# Design review: a nanobody against a DUF1236 protein

The target was a DUF1236 domain-containing protein from Hyphomicrobiales, possibly a single domain of it. The binding site spanned its acidic N-terminal segment, a helical stretch, and neighboring strands that included the C-terminal end.

Target sequence: MIVESDVEPATVDFDINVGVAVPETVTLHPLPPRIIELVPAYRNYVYFILADGRIVIVEPSSHKVVYIIA

Starting nanobody: QVQLQESGGGLVQAGGSLRLSCAASGNGVRMEIMGWYRQAPGKERELVAGITSIDLTNYADSVKGRFTISRDNAKNTVYLQMNSLKPEDTAVYYCAVYGIRGKGGSKLLYYWGQGTQVTVSS

Folding the sequences together gives this model.
Amino acid sequence: MIVESDVEPATVDFDINVGVAVPETVTLHPLPPRIIELVPAYRNYVYFILADGRIVIVEPSSHKVVYIIA
Amino acid sequence: QVQLQESGGGLVQAGGSLRLSCAASGNGVRMEIMGWYRQAPGKERELVAGITSIDLTNYADSVKGRFTISRDNAKNTVYLQMNSLKPEDTAVYYCAVYGIRGKGGSKLLYYWGQGTQVTVSS
């Protein structure tokens, strides 16, 4: 077992859905290289985690949600 | 702790088929990304296939069209259907899981199984 990342969850005051723009106040993190190896479709994306445990994958150029995991 | 239990390996003739299974269990951990790696004697471990909880898949070029990855989210189980097997597919196959420890401490955790041997005879 390896701990790859330990990020602070973000709190947002709106509903997160695919296609929604994420405010610039939310800190976005790079995906670990091992995830990119398993899922190359996530290459060049960034992520944050919601307080409820959902992982939100974001396109950095548009700041839009492209995937939500959990 | 996350437990990974691989099964389905064995000896098969070239052209045959095998189905690998890997059941993942662990309280408080969500199994978000699952996959298979393999390692043949004297070679580096290599990716075989990966799958996300939303069924986004990836395959190594050497197995595309022959192998199919799938998952059962209710059982936290990943499968690898291996068809048209070749002697060069002979390796120990390892299940790999990226889990997420949710509420109160969001960690990306990486786990490996013990491996299951696949042997393809000519």
């Amino acid at each position: 077992m390896i701990v790859e990342s330990d990020v602070e969850p973000a709190t947002v005051d709106f509903d997160i859905n695919v296609g929604v723009a994420v405010p610039e106040t939310v800190t976005l993190h790079p995906l670990p290289p091992r995830i990119i190896e398993l899922v190359p479709a996530y290459r060049n994306y960034v992520y944050f985690i919601l307080a409820d445990g959902r992982i939100v994958i974001v396109e950095p150029s548009s700041h839009k949600v492209v995937y939500i995991i959990a | 702790q996350v437990q990974l239990q691989e099964s389905g390996g064995g000896l098969v003739q070239a052209g045959g088929s095998l189905r690998l299974s890997c059941a993942a269990s662990g309280n408080g951990v969500r199994m978000e990304i699952m996959g298979w790696y393999r390692q043949a004697p004297g070679k580096e471990r290599e990716l075989v296939a990966g799958i996300t909880s939303i069924d986004l898949t990836n395959y190594a070029d050497s197995v595309k069209g022959r192998f199919t990855i799938s998952r059962d989210n209710a059982k936290n189980t990943v499968y690898l259907q291996m068809n048209s097997l070749k002697p060069e597919d002979t390796a120990v196959y390892y299940c790999a899981v990226y889990g997420i420890r949710g509420k109160g401490g969001s960690k990306l955790l990486y786990y490996w199984g013990q491996g299951t041997q696949v042997t393809v005879s000519s």

Residues are numbered sequentially along each chain, without an antibody numbering scheme, and every substitution was in the binder. All structures and outcomes here were computed predictions, and none was measured in an experiment.

## CDR2 beside the helical stretch, CDR3 along the N-terminal segment

The first design changed I to N at position 54, where the CDR2 isoleucine only grazed target Y42, Y67 and I68. The resulting nanobody was predicted to bind about as tightly as the starting design, which was retained. N54 hydrogen-bonded to target Y67, but binder R30 lost its bond to the backbone of target A70, so gains and losses may have canceled.

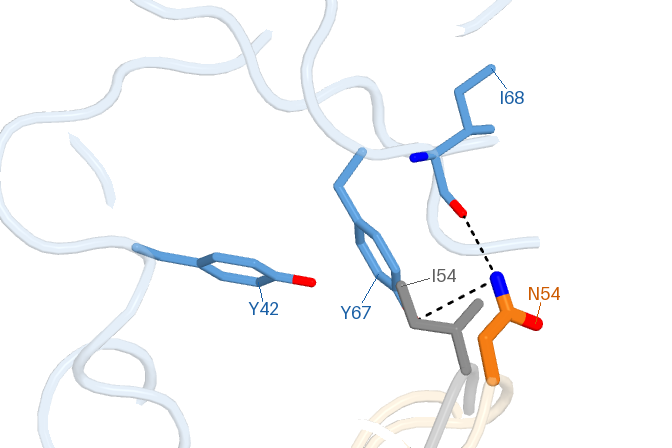
I to N at position 54 near target Y42, Y67 and I68, with the old side chain gray, the new one orange and target residues blue. Dashes in these pictures mark polar contacts in a single prediction; the discussion ignores those that don't recur across predictions.

The next design combined G to M at position 50, I to V at position 100 and K to N at position 107. G50 in CDR2 had brushed target L38, while I100 and K107 in CDR3 lay against target I55 and D6, respectively. The variant was dropped for weaker predicted binding. It could not be placed reliably on the target, and no single substitution could be blamed.

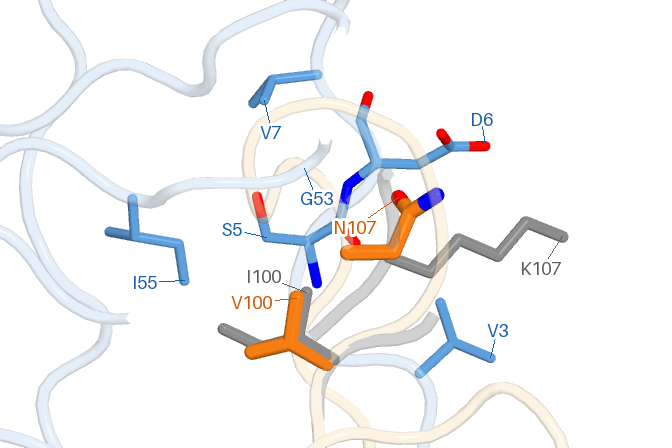
K to N at position 107 and I to V at position 100, overlaid on the earlier pose near target D6, V7 and I55.

L to D at position 56 put a charge where leucine had rested against target V39, A41, Y42 and Y67. This was neutral for predicted binding and was not kept. D56 hydrogen-bonded to target Y42, which may have compensated for the lost nonpolar contact.

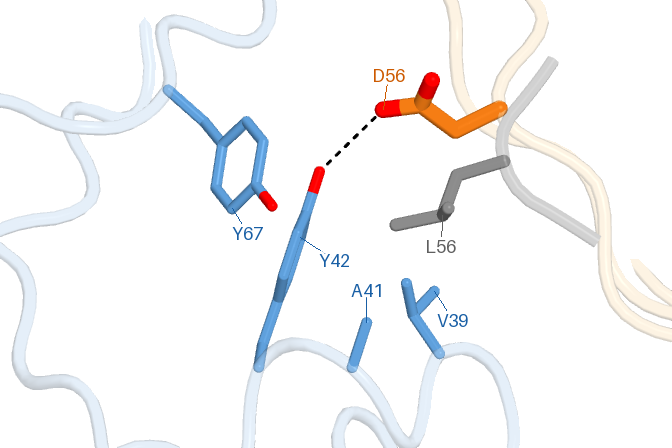
L to D at position 56, with target V39, A41, Y42 and Y67.

A CDR3 design carried K to N at position 103, K to Y at position 107 and Y to Q at position 110. K103 had skimmed target A51, and K107 had touched target D6. Y110 had paired with the backbone of target I2 and contacted target R34. Predicted binding deteriorated relative to the start, and the design was set aside. Without a dependable model of the complex, the cause stayed unclear.

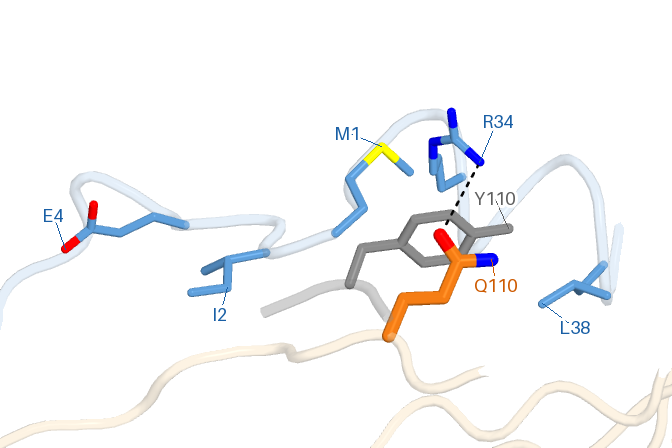
Y to Q at position 110, with target M1, I2, E4, R34 and L38.

T to D at position 52 replaced a CDR2 threonine that sat against target V39 and Y42. The result was a tighter predicted binder and became the best design so far. Binder D52 hydrogen-bonded to target Y42, plausibly because a carboxylate is a good acceptor for a tyrosine hydroxyl. Nearby shifts may also have helped: binder I33 traded target V39 for I69, and binder S53 took over from R30 in bonding to the backbone of target A70.

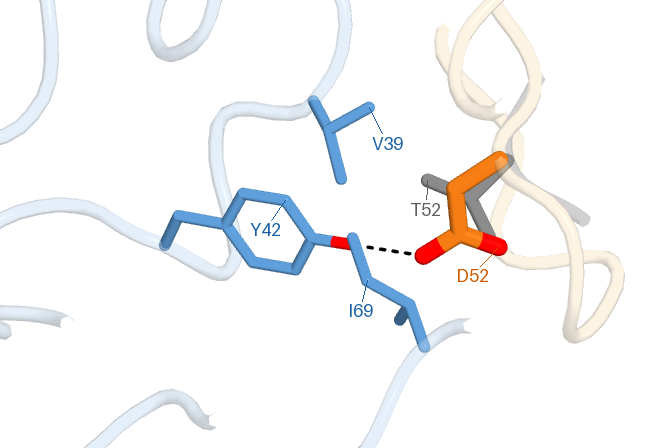
T to D at position 52, with target V39, Y42 and I69.

## The nonpolar surface of the strands and helices

With binder D52 in place, a design added I to R at position 54, I to D at position 100 and S to V at position 106. I54 had contacted target I69, and I100 had covered target I49 and I55. S106 had paired with the backbone of target V7 and touched target P9 and I49. This variant was predicted to bind worse and was discarded. R54 lay against target Y67, D100 only grazed target G53, and V106 kept target P9 but lost the backbone pairing. Aspartate probably suited the isoleucine patch poorly, although its effect was not isolated.

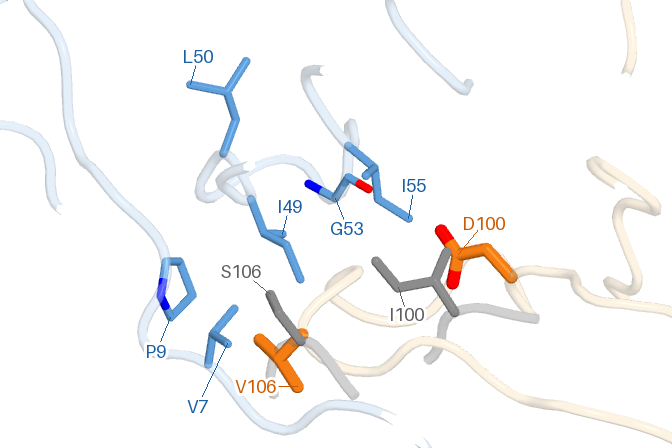
S to V at position 106 and I to D at position 100, with target V7, P9, I49, G53 and I55.

G to I at position 50 introduced a branched side chain where glycine had scarcely reached target L38. It was strongly unfavorable for predicted binding and was rejected. No reliable complex emerged. The earlier methionine design had also fared poorly, so there may have been little room for bulk here.

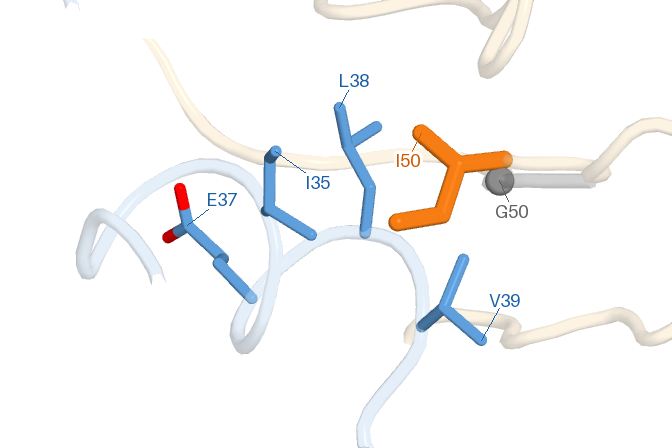
G to I at position 50, overlaid on the earlier pose near target I35, E37, L38 and V39.

Next came D to N at position 52, S to R at position 106 and Y to D at position 110. Binder D52 had bonded to target Y42, while S106 and Y110 had paired with the target backbone at V7 and I2. Predicted binding fell sharply, and none of the substitutions was kept. The model gave no trustworthy placement, so the loss could not be assigned to either loop.

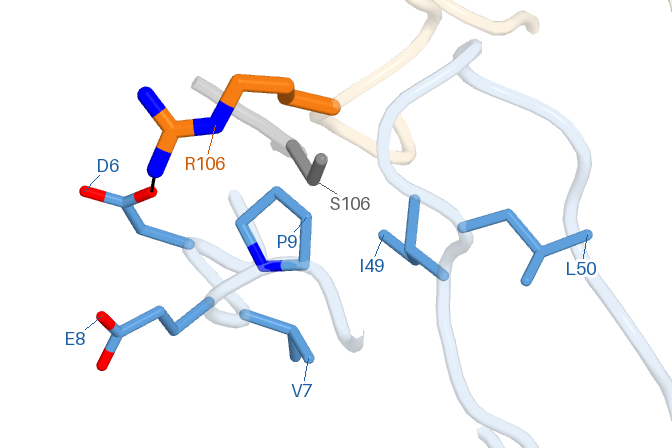
S to R at position 106, with target V7, E8, P9 and I49.

Another design joined R to M at position 30, I to W at position 33 and I to H at position 100. In CDR1, R30 had bonded to the backbone of target D52 and G53, and I33 had nestled against target I35, L38 and I69. I100 had covered target I49 and I55. The nanobody was predicted to bind far more loosely than the best design so far and was dropped. Its position on the target was uncertain. Tryptophan may have been too bulky, but the other substitutions could also have been responsible.

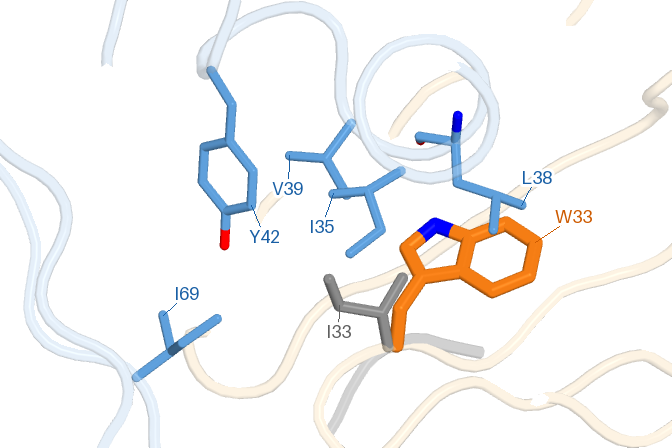
I to W at position 33, overlaid on the earlier pose near target I35, L38, Y42 and I69.

## The target's chain ends and the CDR2 edge

E to N at position 32 was paired with Y to E at position 110. E32 had touched target I55 and bonded to the backbone of target A70, while Y110 had lain against target I2 and R34. This variant was a keeper: predicted binding improved, and both substitutions were carried forward. N32 hydrogen-bonded to the backbone of target G53, I69 and A70. E110 formed a salt bridge with target R34 and paired with the backbone of target V3. An amide can donate hydrogen bonds to backbone carbonyls, as a carboxylate cannot, and glutamate complements arginine's charge. Either or both could explain the gain.

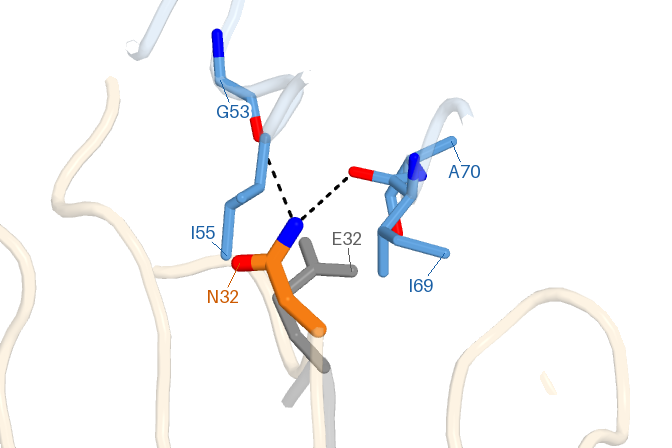
E to N at position 32, with target G53, I55, I69 and A70.

I to F at position 54 and N to Y at position 58 brought aromatic rings into CDR2. I54 had contacted target Y67 and I69, while N58 had bonded to the backbone of target E37 and touched target P40. The pair was highly unfavorable for predicted binding and was not adopted. The complex could not be modeled with confidence, leaving crowding or loss of the asparagine's bond as possibilities only.

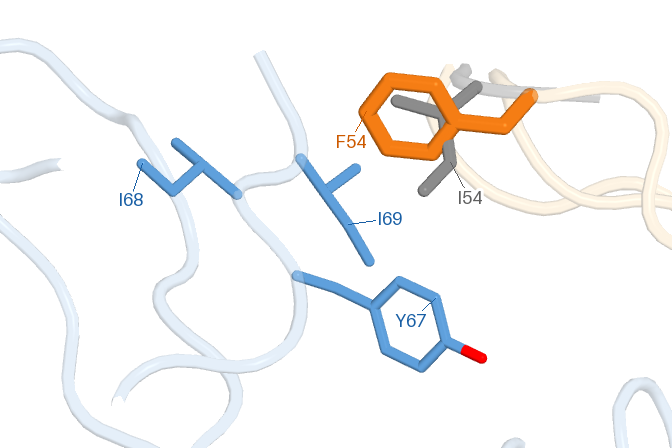
I to F at position 54, with target Y67, I68 and I69.

L to I at position 56 moved the branch point of a side chain touching target V39 and Y67. Predicted binding remained comparable to that of the best design so far, and leucine stayed. Isoleucine reached the same partners. Together with the aspartate result, this suggested a tolerant position.

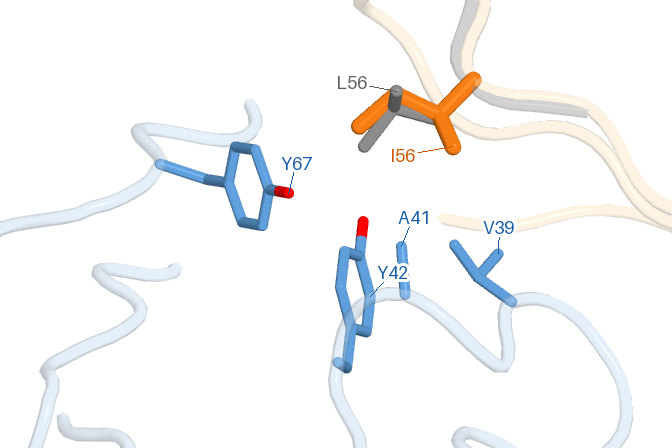
L to I at position 56, with target V39, A41, Y42 and Y67.

## CDR1 and CDR2 at the helical face and a neighboring loop

I to V at position 33 shortened a side chain that now met target I35, L38 and Y42. The resulting nanobody was a looser predicted binder, so isoleucine was retained. V33 kept only target L38, suggesting that the extra carbon had helped span this nonpolar patch.

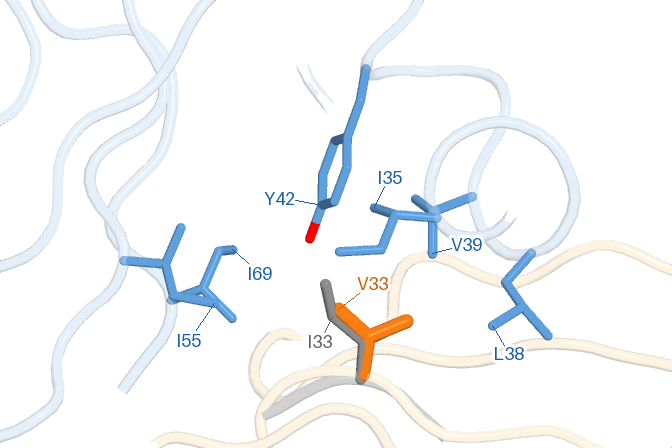
I to V at position 33, with target I35, L38 and Y42.

N to L at position 58 replaced the amide that bonded to the backbone of target E37 and lay against target P40. The variant was dropped, with far worse predicted binding. Leucine still touched target P40, but its side chain could not hydrogen-bond, and binder Y37 lost contact with target R34. Because leucine and asparagine are similar in shape, the missing polar bond was the likely cause.

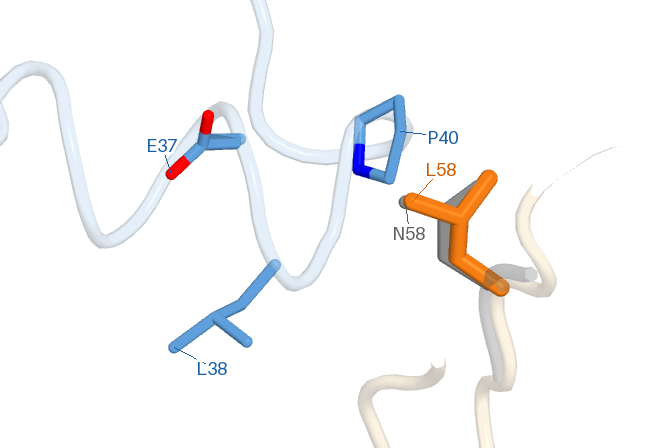
N to L at position 58, with target E37, L38 and P40.

I to L at position 33 kept the size but altered the branching of the residue facing target I35, L38 and Y42. It was strongly unfavorable for predicted binding and was rejected. L33 touched target I35 and V39 but left L38 and Y42, and binder D52 no longer rested against target Y42 and I69. Shape therefore seemed to matter here, beyond being nonpolar.

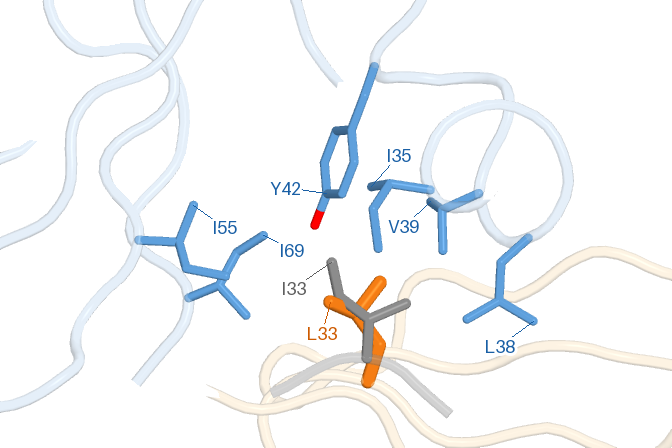
I to L at position 33, with target I35, L38, V39 and Y42.

R to E at position 30 reversed the charge of a residue that bonded to the backbone of target D52 and touched target G53. Predicted binding deteriorated, and arginine stayed. E30 made no lasting contact, and binder N32 lost its bonds to target G53 and I69. Repulsion from the acidic target D52 may have unsettled CDR1.

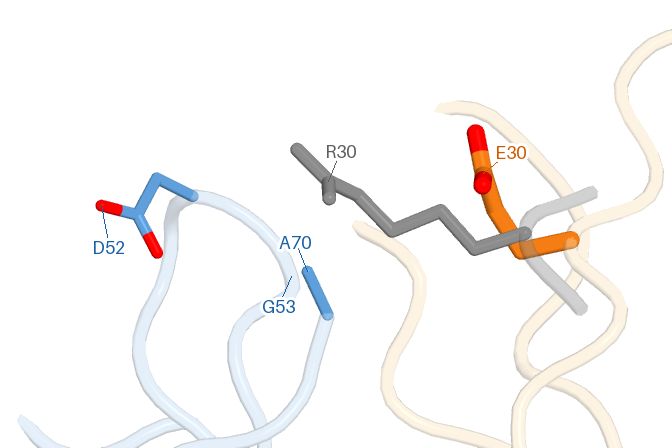
R to E at position 30, with target D52, G53 and A70.

## The CDR3 tip and its flanks

One design combined I to V at position 100, G to R at position 102 and L to V at position 109. I100 had contacted target I49, G53 and I55, G102 had grazed target A51, and L109 had lain against target I2 and E4. The result was predicted to bind more tightly and became the best design so far. Both valines kept their predecessors' partners, while R102 reached target D52 and G53. Binder S106 gained target A51, although binder K107 lost a salt bridge to target E4. The arginine's added reach was a plausible contributor, but no design tested it alone.

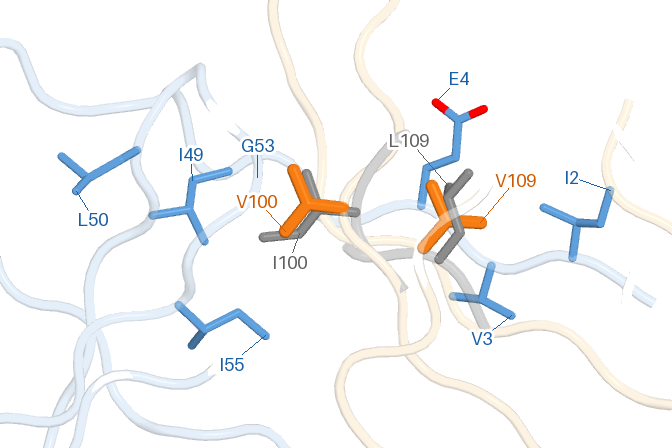
I to V at position 100 and L to V at position 109, with target I2, E4, I49, G53 and I55.

On that background, I to V at position 33 was combined with K to R at position 107. I33 had contacted target I35, L38 and Y42, and K107 had formed a salt bridge with target E8. The variant was discarded for much weaker predicted binding. No credible bound arrangement was found. V33 probably contributed, given its earlier result alone, while the part played by R107 remained unknown.

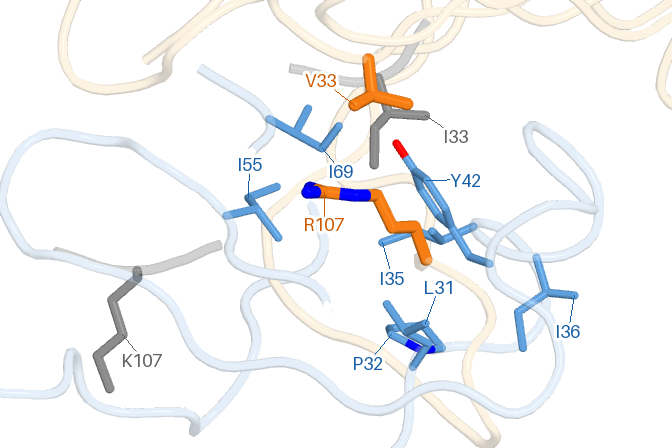
K to R at position 107 and I to V at position 33, overlaid on the earlier pose near target I35, Y42, I55 and I69.

G to S at position 105 altered a CDR3 residue with no persistent target contact. It was unfavorable for predicted binding and was not kept. Serine also stayed clear of the target, while binder R102 lost contact with target D52. Direct contacts did not explain the result, though glycine may have allowed a useful loop shape.

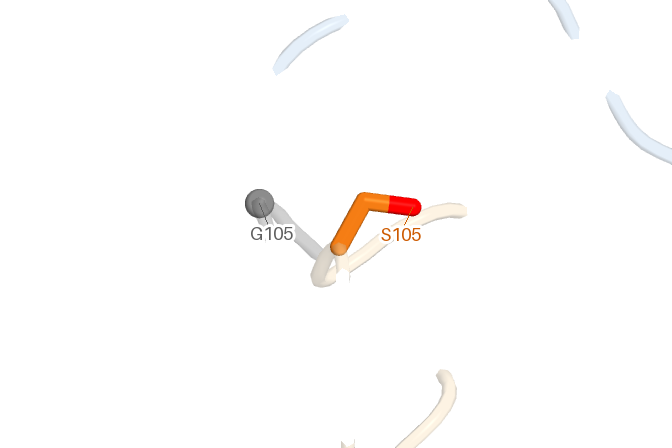
G to S at position 105, with no target residue near enough to be drawn.

## The interface as a whole

The best design overall carried E to N at position 32, T to D at position 52, I to V at position 100, G to R at position 102, L to V at position 109 and Y to E at position 110. It was predicted to bind far better than the start, with a confidently modeled interface.

Final nanobody: QVQLQESGGGLVQAGGSLRLSCAASGNGVRMNIMGWYRQAPGKERELVAGIDSIDLTNYADSVKGRFTISRDNAKNTVYLQMNSLKPEDTAVYYCAVYGVRRKGGSKLVEYWGQGTQVTVSS

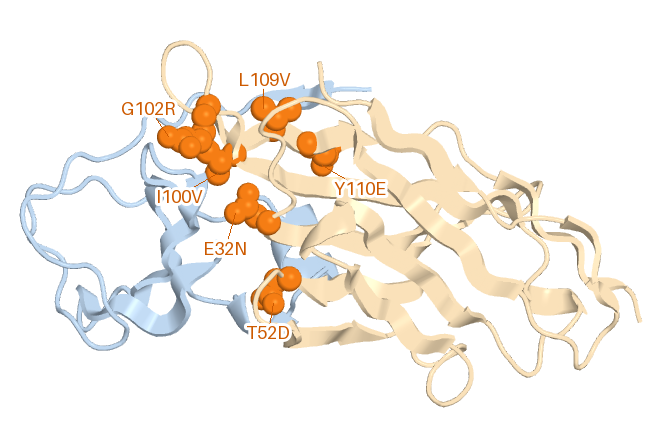
The whole final complex, with the target pale blue, the binder pale orange and side chains that differ from the start as orange spheres.

On the helical face, the predictions favored isoleucine at binder position 33 against target I35, L38 and Y42. Around it they favored aspartate at position 52 to bond with target Y42 and asparagine at position 58 to bond with the backbone of target E37. Binder Y37, L47 and Y98 also covered this face but were never varied.

Elsewhere the support came from combined substitutions. The predictions favored an amide at binder position 32 facing the target backbone, together with glutamate at position 110 opposite target R34. They also favored a CDR3 with a branched nonpolar residue at position 100, arginine at position 102 and valine at position 109, its backbone paired with the target's N-terminal segment.

The predictions argued against bulk at binder position 50, valine or leucine at position 33, loss of the amide at position 58, an acid at position 30 and serine in place of glycine at position 105. Asparagine at position 54 and either aspartate or isoleucine at position 56 were tolerated, but brought no predicted gain.